# Exploring a nanobody interface with a YdhG-like protein

The target is a YdhG-like domain-containing protein from a Flavobacteriales bacterium.

Target sequence: MDNRAIIFQDLKSILSKYADQLAESGNNETTYHLHGTIPARVGKTDYAGIYFASAVIRTKFVALHFFPIYTHVAEFDAIDAIDANLRKCLKGKSCFHIKKDNKDLYKEIKNLLDLGLKVYRQEGWI

Starting nanobody, numbered sequentially along the chain: QVQLQESGGGLVQAGGSLRLSCAASGSIFDEALVGWYRQAPGKQREFVAISFPDRTNYAGSVKGRFTISRDNAKNTVYLQMNSLEPEDTAVYYCNVQFMPDNYWGQGTQVTVSA

Computed backbone of the complex, before any changes:
């Protein structure tokens, strides 16, 4: 099992603890997705199950996608909304490139997921 | 890339039934969210039904009358519409969601006459 497979299983283990409040999809050896369970509209775009977070094995890293950054820009631009180590992994708008099985980094991911769940609940999307 | 082909629309009298089908191309169907929206003239597009891999959800206005189902072997989602009312008249759109993509069909017209 290469390093990416270890990281993926760790991220899937973290994400799966939210499955009692969210819906799973894309659940296989290389992908794992979580969605809201109540229809959402973001701008003009409809989501019957709005994306929340996912882990996907890529060529050089495991991608952690976190859709709340996209839907709640102001909340996640705040200086302390995303912890420092995790922020260094952020590439583009909402994708974190996870290259290490690091327990401090995993704790920061859990904090981010908790915040994401809070804002989605406030929207009524879960 | 996913391509969606809807069928089964048409004209039906109130109280009647129709079954919509949507065939999807691609290998991701089993793990995708698949469902239906509709849009009546002059109205905003609205949610009808969704099939998650492990559960379903319905708009309140159709619950008990409409049933979503999927056939993963055929990459096809169905909408069985019973007890149709004139208010169900709309273009019905097939929707497939697989992170990060959100695919839509071209729509099929359902017209329910009084």

All the structures and binding effects described here are computed predictions, and none is a laboratory measurement.

## 1. What happens with L33R and F98N?

The binder's Leu33, in CDR1, rests against target His35 and Gly49, while Phe98, in CDR3, hydrogen-bonds through its backbone to target Tyr51. The pair scores far below the starting design, which remains the running best. No reliable binding arrangement emerges. Polar side chains may suit these sites poorly, but the two effects cannot be separated.

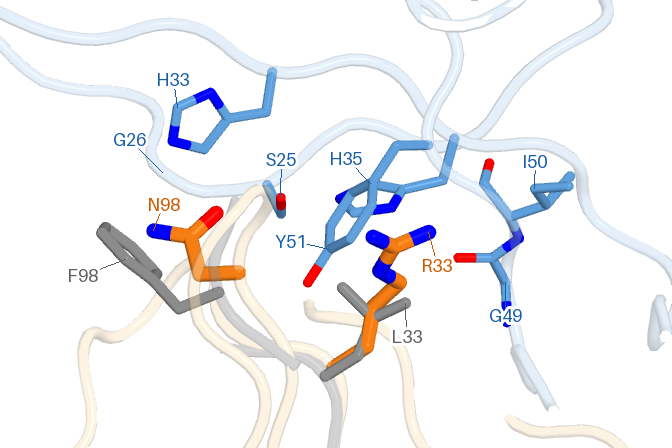
L33R and F98N laid onto the earlier pose near target His35, Gly49 and Tyr51, with old side chains gray, new ones orange and target residues blue. In every panel, a dashed line is a polar contact in that particular model; the description keeps to bonds found in a majority of the models.

## 2. How do E31T and I50M fare together?

The binder's Glu31, in CDR1, touches target Gly26 and hydrogen-bonds to the backbone of Asn27. Ile50, in CDR2, lies against target Ala48. The modelled interface improves, and both substitutions enter the running best.

Thr31 forms a backbone-to-backbone hydrogen bond with Gly26, and Met50 still covers Ala48. Elsewhere, the binder's Met99 trades target His65 for Phe67, and Leu33 leaves Gly49. The shorter threonine may let CDR1 settle against the target loop, though this step cannot credit either substitution alone.

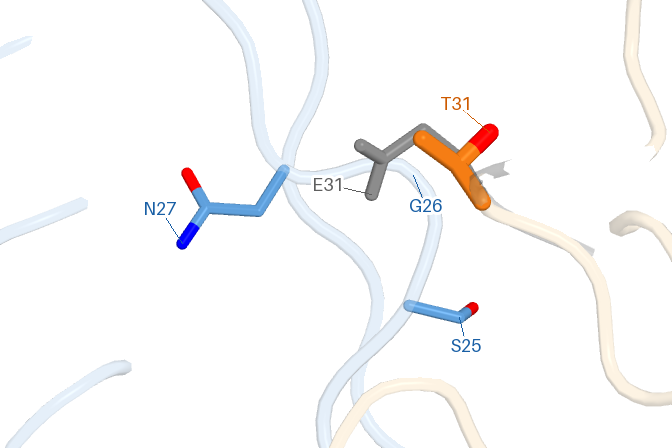
E31T beside target Ser25, Gly26 and Asn27.

## 3. What does R55S do in CDR2?

The binder's Arg55 only grazes target Thr37. Serine ranks far worse and is dropped, with no dependable complex predicted. So faint a contact does not explain the size of the loss.

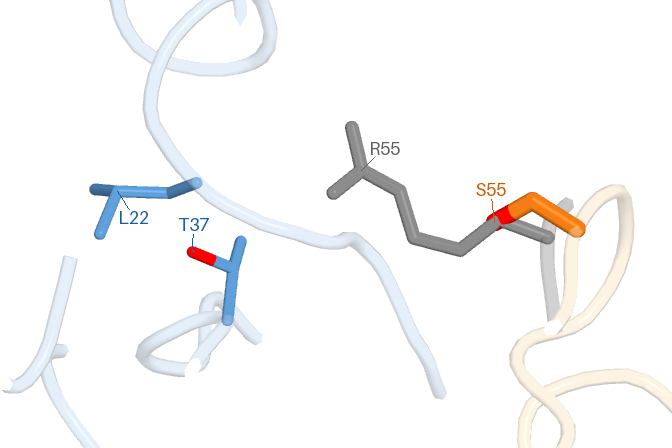
R55S laid onto the earlier pose near target Leu22 and Thr37.

## 4. What follows from the charge reversal D101R?

The binder's Asp101, in CDR3, hydrogen-bonds to target Tyr51 through its backbone. The substitution is predicted to be harmless but no real gain, so Asp101 stays. Arg101 keeps that bond, although the binder's Tyr37 loses its packing against target Ala48. A bond made by the main chain probably depends little on the side chain's charge.

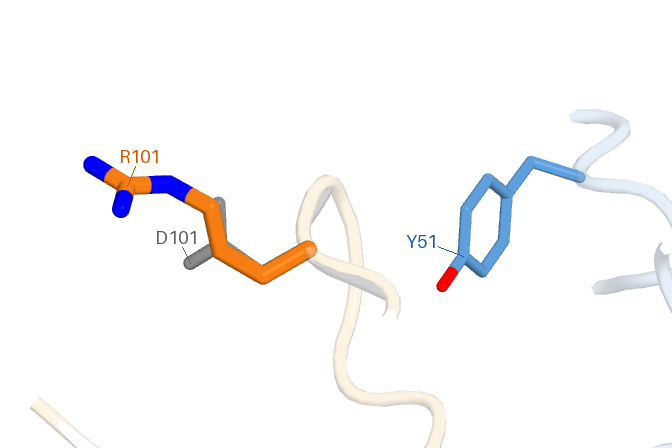
D101R next to target Tyr51.

## 5. How does L33Q compare with the running best?

The binder's Leu33 now leans on target His35. With glutamine alone changed, the modelled interface deteriorates sharply, and leucine is retained. The calculation cannot place this variant with confidence. Taken with step 1, this suggests that the spot beside the histidine ring prefers a nonpolar side chain, since a polar group would shed water there without an assured partner.

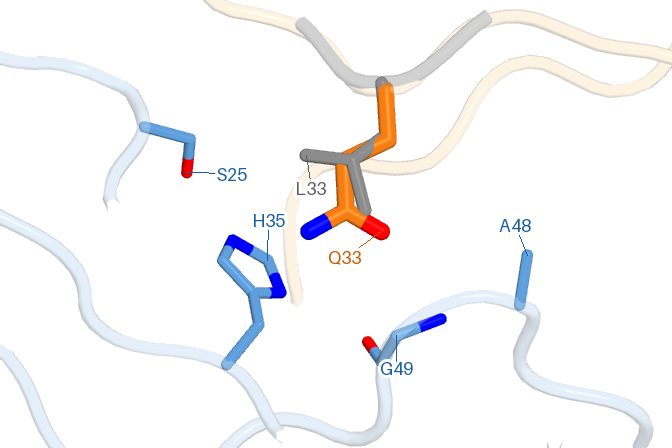
L33Q laid onto the earlier pose among target Ser25, His35, Ala48 and Gly49.

## 6. What is the effect of shortening a side chain with Q97N?

The binder's Gln97, in CDR3, contacts target Tyr47 and Tyr51 and hydrogen-bonds to the backbone of Ala48 and Gly49. Asparagine is strongly disfavored by the calculation and is not kept. No trustworthy pose results. Asparagine carries the same amide on a chain one carbon shorter, so it probably cannot reach the same backbone groups.

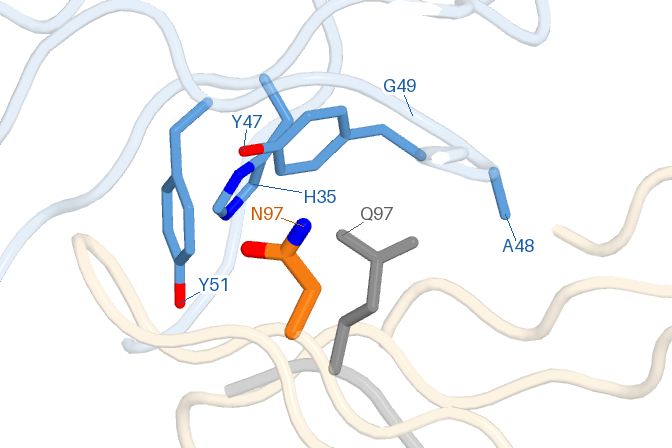
Q97N with target Tyr47, Ala48, Gly49 and Tyr51.

## 7. What comes of Q97I with P100L?

Isoleucine replaces the binder glutamine that bonds to target Ala48 and Gly49, and leucine replaces Pro100, which just brushes target Tyr51. The variant ranks far worse, leaving the running best unchanged. Its placement is uncertain. Isoleucine cannot make side-chain hydrogen bonds, which fits the reading of step 6, but losing proline's stiffness could also unsettle CDR3.

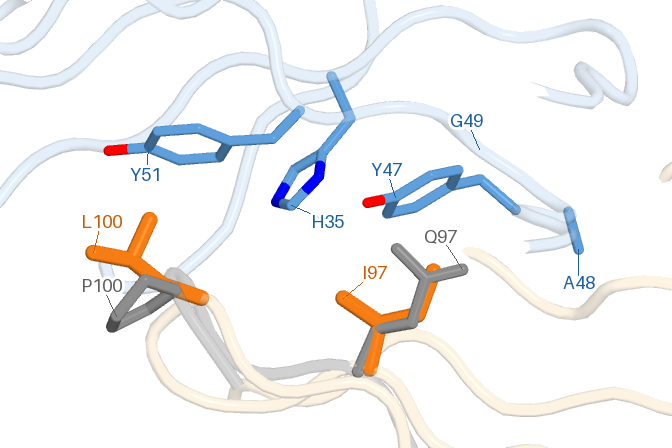
Q97I and P100L near target Tyr47, Ala48, Gly49 and Tyr51.

## 8. Where do D101E and N102R lead?

The binder's Asp101 has its backbone bond to target Tyr51, and Asn102 hydrogen-bonds to the backbone of target Asp46. This pair is predicted to be very harmful and is set aside. No convincing complex forms, even though arginine could in principle pair with Asp46. Because position 101 tolerated a more drastic change in step 4, losing the compact asparagine is the likelier cause, though it is not tested alone.

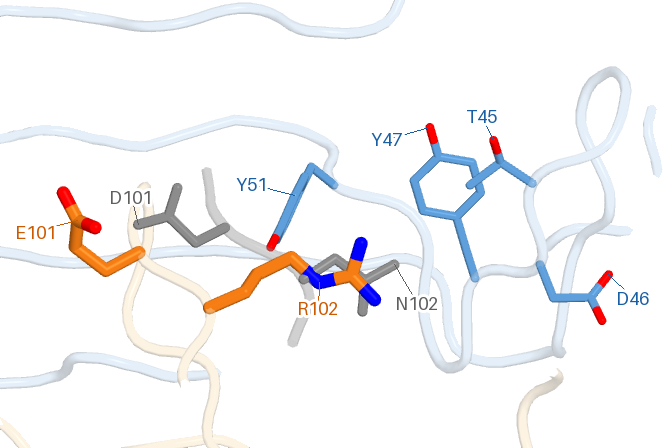
D101E and N102R beside target Asp46, Tyr47 and Tyr51.

## 9. How does the design respond to F52L and M99V?

The binder's Phe52, in CDR2, sits against target Ala23, while Met99 reaches target His33, Tyr51 and Phe67. The result scores far below the running best, and neither substitution survives. With no reliable structure, the cause stays open. Leucine lacks the broad face of a ring, and valine's branching close to the backbone may constrain CDR3.

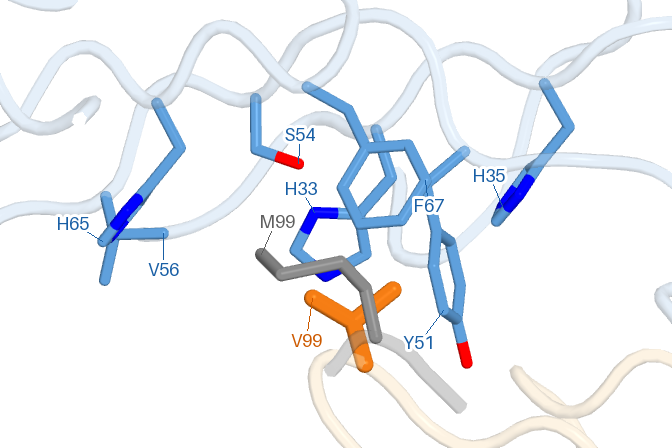
M99V among target His33, His35, Tyr51 and Phe67.

## 10. What does the reversion M50I show?

The binder's Met50 rests on target Ala48. Restoring isoleucine is favored by the calculation and gives a new running best. Ile50 touches the same alanine, the binder's Leu33 and Gln97 gain contact with target Gly49, and Met99 adds a backbone bond to Tyr51. The stiffer, branched side chain may seat this surface more snugly. Only E31T now differs from the start, so it accounts for the gain in step 2.

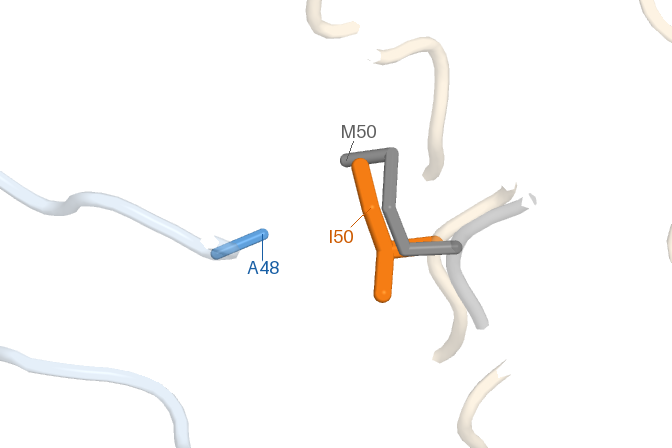
M50I against target Ala48.

## 11. What changes with F98Y and M99G?

The binder's Phe98 and Met99 both make backbone bonds to target Tyr51, and the methionine also contacts His33, Tyr51 and Phe67. The modelled interface improves, and both substitutions are carried forward.

CDR3 now engages the target differently. Tyr98 lies against target Gly26 and His33, Gly99 bonds through its backbone to Ser25 and His35, and Pro100 settles against Tyr51. The binder's Tyr37 gains a bond to the backbone of target Tyr47. Phe52 exchanges target Gly49 for Thr37, while Leu33 loses Gly49 and Pro53 loses Ser25. Glycine's small size and flexibility plausibly allow this arrangement, although the two substitutions arrive together.

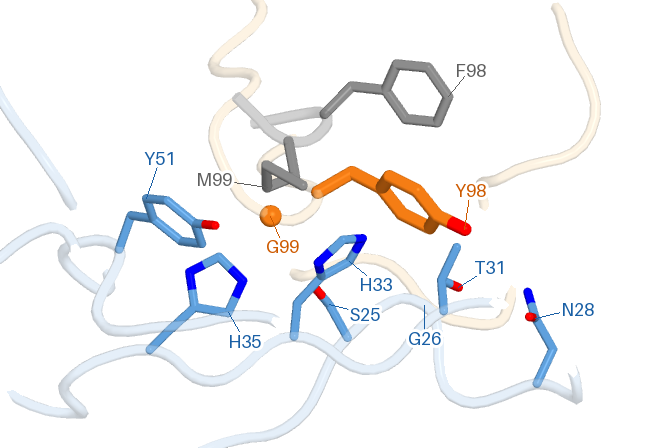
F98Y and M99G near target Ser25, Gly26, His33, His35 and Tyr51.

## 12. How do L33P and G99M perform?

The binder's Leu33 contacts target Ser25 and His35, the same residues to which Gly99 bonds. The pair ranks worse and is discarded.

Pro33, also nonpolar, preserves leucine's contacts. Met99 returns to target His33, Tyr51 and Phe67 in place of glycine's bonds. Tyr98 loses target Gly26, Tyr37 loses its bond to Tyr47, and Phe52 shifts from Thr37 toward His35 and Gly49. This partial undoing of step 11 points toward methionine as the cause.

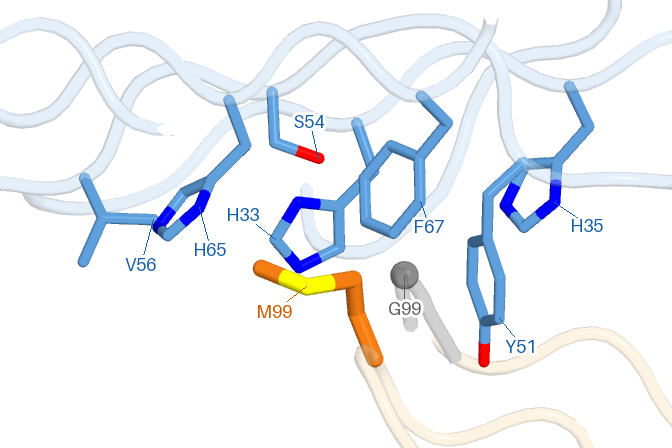
G99M with target His33, His35, Tyr51 and Phe67.

## 13. What results from I50L and G99R?

The binder's Ile50 covers target Ala48, and Gly99 holds its backbone bonds to Ser25 and His35. The calculation strongly disfavors the combination, so the running best stands.

Leu50 keeps Ala48. Arg99 touches target His33, Tyr51 and His65 and hydrogen-bonds to His65, but glycine's bonds vanish. Tyr98 leaves target His33, Pro100 leaves Tyr51, and the binder's Asp54 comes close to the like-charged target Glu24. Arginine's new contacts seem to cost the loop its fit, though leucine may contribute.

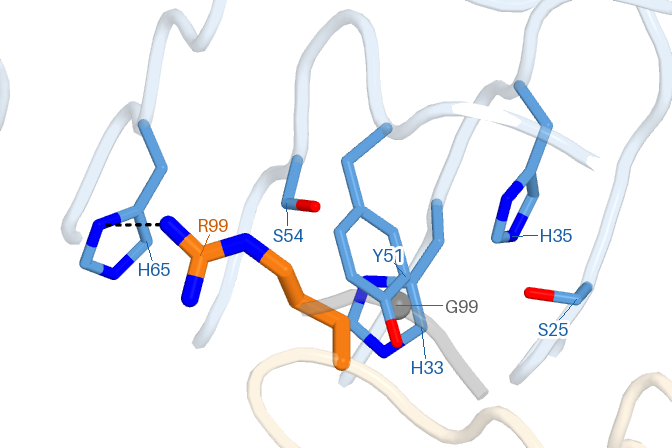
G99R near target Ser25, His33, His35, Tyr51 and His65.

## 14. What does G99M do alone?

Only the binder's Gly99, bonded to target Ser25 and His35, changes here. The variant scores below the running best, and glycine stays. Met99 contacts target His33, Tyr51 and His65 and makes a backbone bond to Tyr51, while Tyr98 again loses Gly26 and Tyr37 its bond to Tyr47. This isolates glycine's advantage, probably a closer backbone approach, and shows that step 12 needs no penalty from proline to explain it.

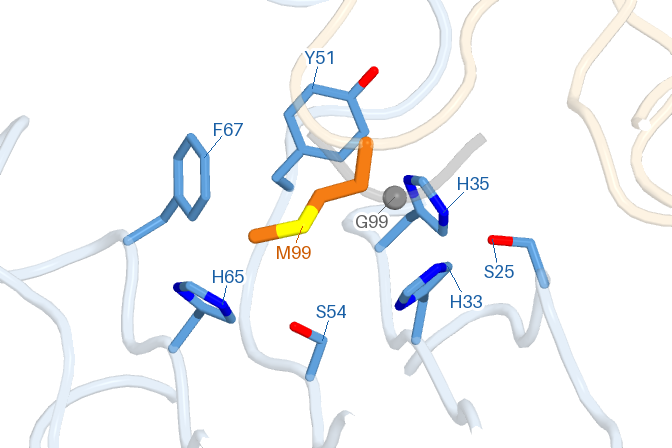
G99M beside target Ser25, His33, His35, Tyr51 and His65.

## 15. How do R55E and G99Y turn out?

The binder's Arg55 now hydrogen-bonds to the backbone of target Leu22, and Gly99 bonds to Ser25 and His35. The substitutions are predicted to be very harmful and are left behind. No credible pose is found. Either could be responsible: glutamate cannot donate a hydrogen bond as arginine does, and tyrosine adds bulk where glycine sits close.

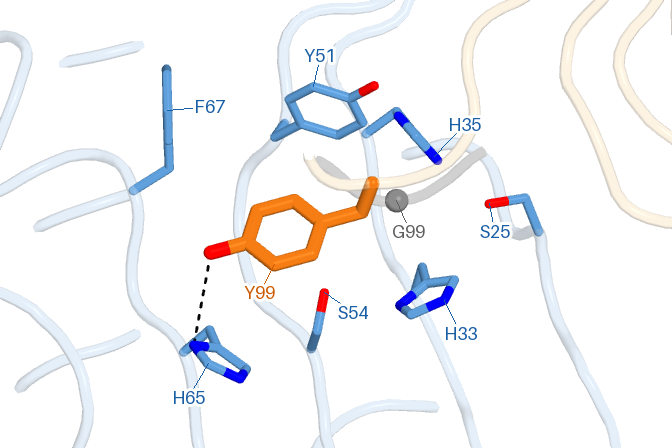
G99Y near target Ser25, His33, His35 and Tyr51.

## 16. What happens when T31E and Y98F restore two starting residues?

The binder's Thr31 shares a backbone bond with target Gly26, and Tyr98 rests against Gly26 and His33. The modelled interface deteriorates, so both reversions are dropped. Glu31 keeps the bond and also touches Gly26, while Phe98 retains tyrosine's partners. The contacts therefore do not explain the decline, though it agrees with the earlier preference for threonine.

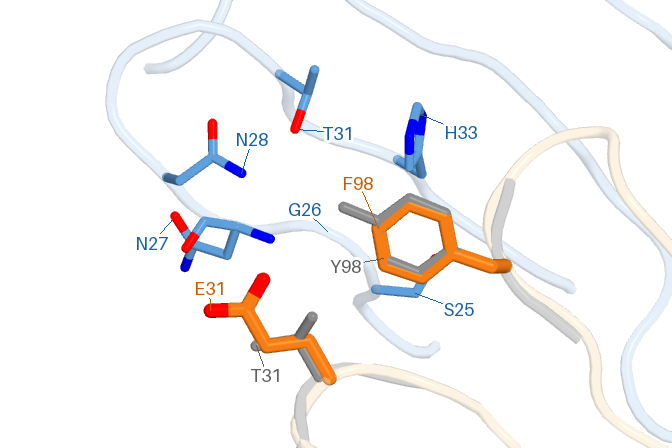
T31E and Y98F around target Gly26, Asn27 and His33.

## 17. What do F52Y and G99R bring?

The binder's Phe52 lies against target Ala23 and Thr37, and Gly99 bonds to Ser25 and His35. The variant ranks far worse and is not adopted. Its position on the target is unresolved. Arg99 also appeared in the steep decline of step 13, so tyrosine's added hydroxyl cannot be judged separately.

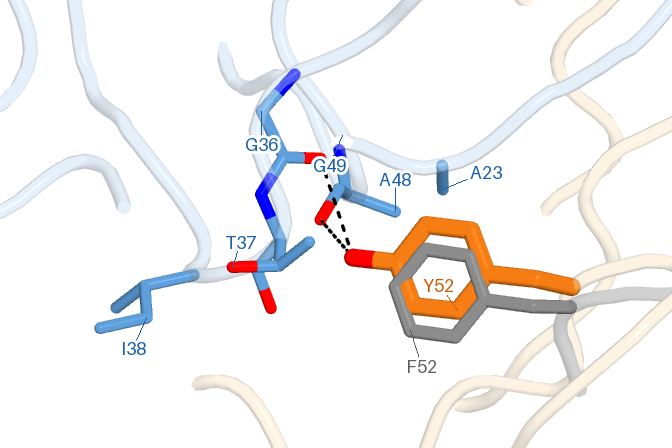
F52Y near target Ala23, Gly36 and Thr37.

## 18. What is the outcome of Y98F with G99S?

The binder's Tyr98 contacts target Gly26 and His33, next to Gly99 and its bonds to Ser25 and His35. This pair scores far below the running best and is rejected.

Both new residues make backbone bonds to target Tyr51, as this stretch did before step 11, and Ser99 touches His33 and Tyr51. The binder's Thr31 loses its bond to Gly26. Since Phe98 kept tyrosine's contacts alongside glycine in step 16, even serine's small side chain appears enough to switch the loop back.

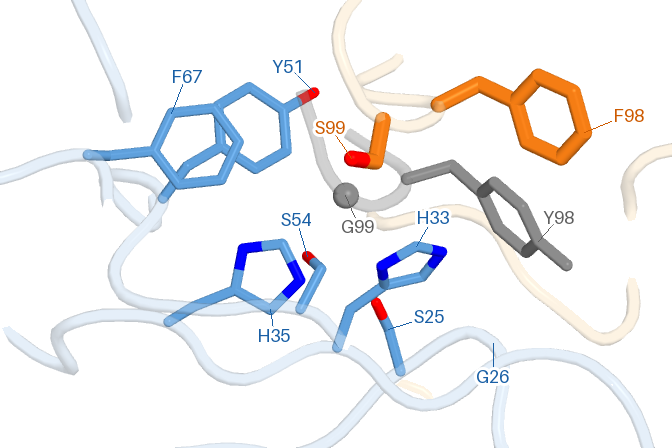
Y98F and G99S among target Ser25, Gly26, His33, His35 and Tyr51.

## 19. How does F52V fare?

The binder's Phe52 spans target Ala23 and Thr37. Valine is disfavored by the calculation, and phenylalanine remains. Val52 makes only glancing contact with Ala23 and none with Thr37, so it is probably too short to cover this patch.

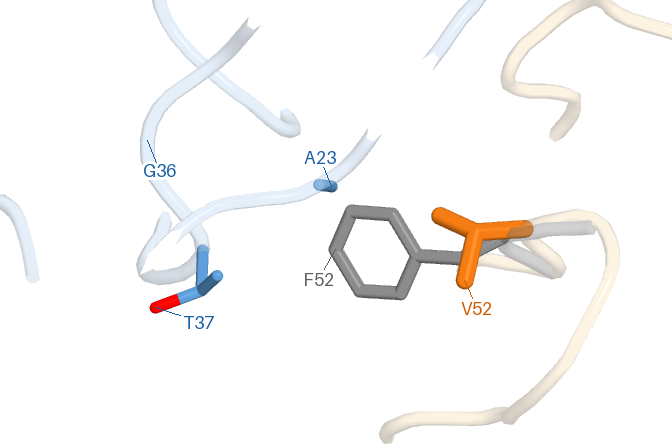
F52V beside target Ala23, Gly36 and Thr37.

## What does this target want from a binder?

The best design overall comes from step 11 and carries E31T, F98Y and M99G. It ranks far better than the start, and its interface is predicted with confidence.

Final sequence: QVQLQESGGGLVQAGGSLRLSCAASGSIFDTALVGWYRQAPGKQREFVAISFPDRTNYAGSVKGRFTISRDNAKNTVYLQMNSLEPEDTAVYYCNVQYGPDNYWGQGTQVTVSA

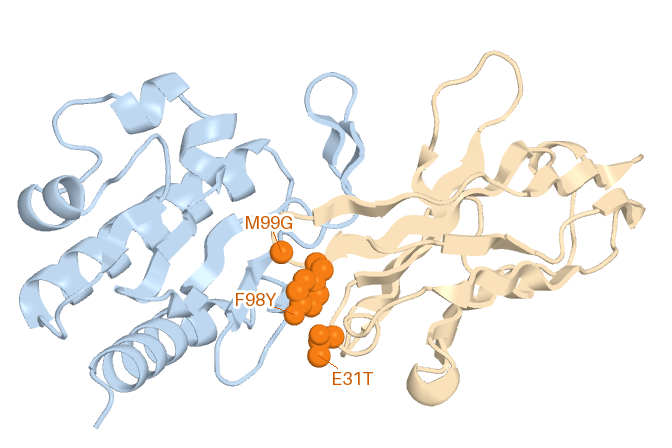
The final complex, with the target pale blue, the binder pale orange and side chains that differ from the start as orange spheres.

The predictions favor a binder that hydrogen-bonds closely to the target's backbone. In CDR3, that means glutamine at 97 to reach target Ala48 and Gly49, and probably asparagine at 102 for Asp46. Glycine at 99 lets the binder's own backbone bond to Ser25 and His35, flanked by an aromatic ring at 98 against Gly26 and His33 and by Pro100 against Tyr51.

In the other loops, the calculation prefers threonine at 31, a nonpolar residue at 33 beside target His35, isoleucine at 50 over Ala48, phenylalanine at 52 across Ala23 and Thr37, and arginine at 55 near Leu22. The binder's framework residues Tyr37, Gln44, Phe47 and Trp104 complete the interface around target Pro39, Arg41 and Asp46 to Ala48, though none is varied here.

The predictions argue against polar residues at binder position 33, shortening the side chains at 52 or 97, and replacing Arg55. They also argue against swapping Gly99 for a larger residue, even one that makes new contacts of its own.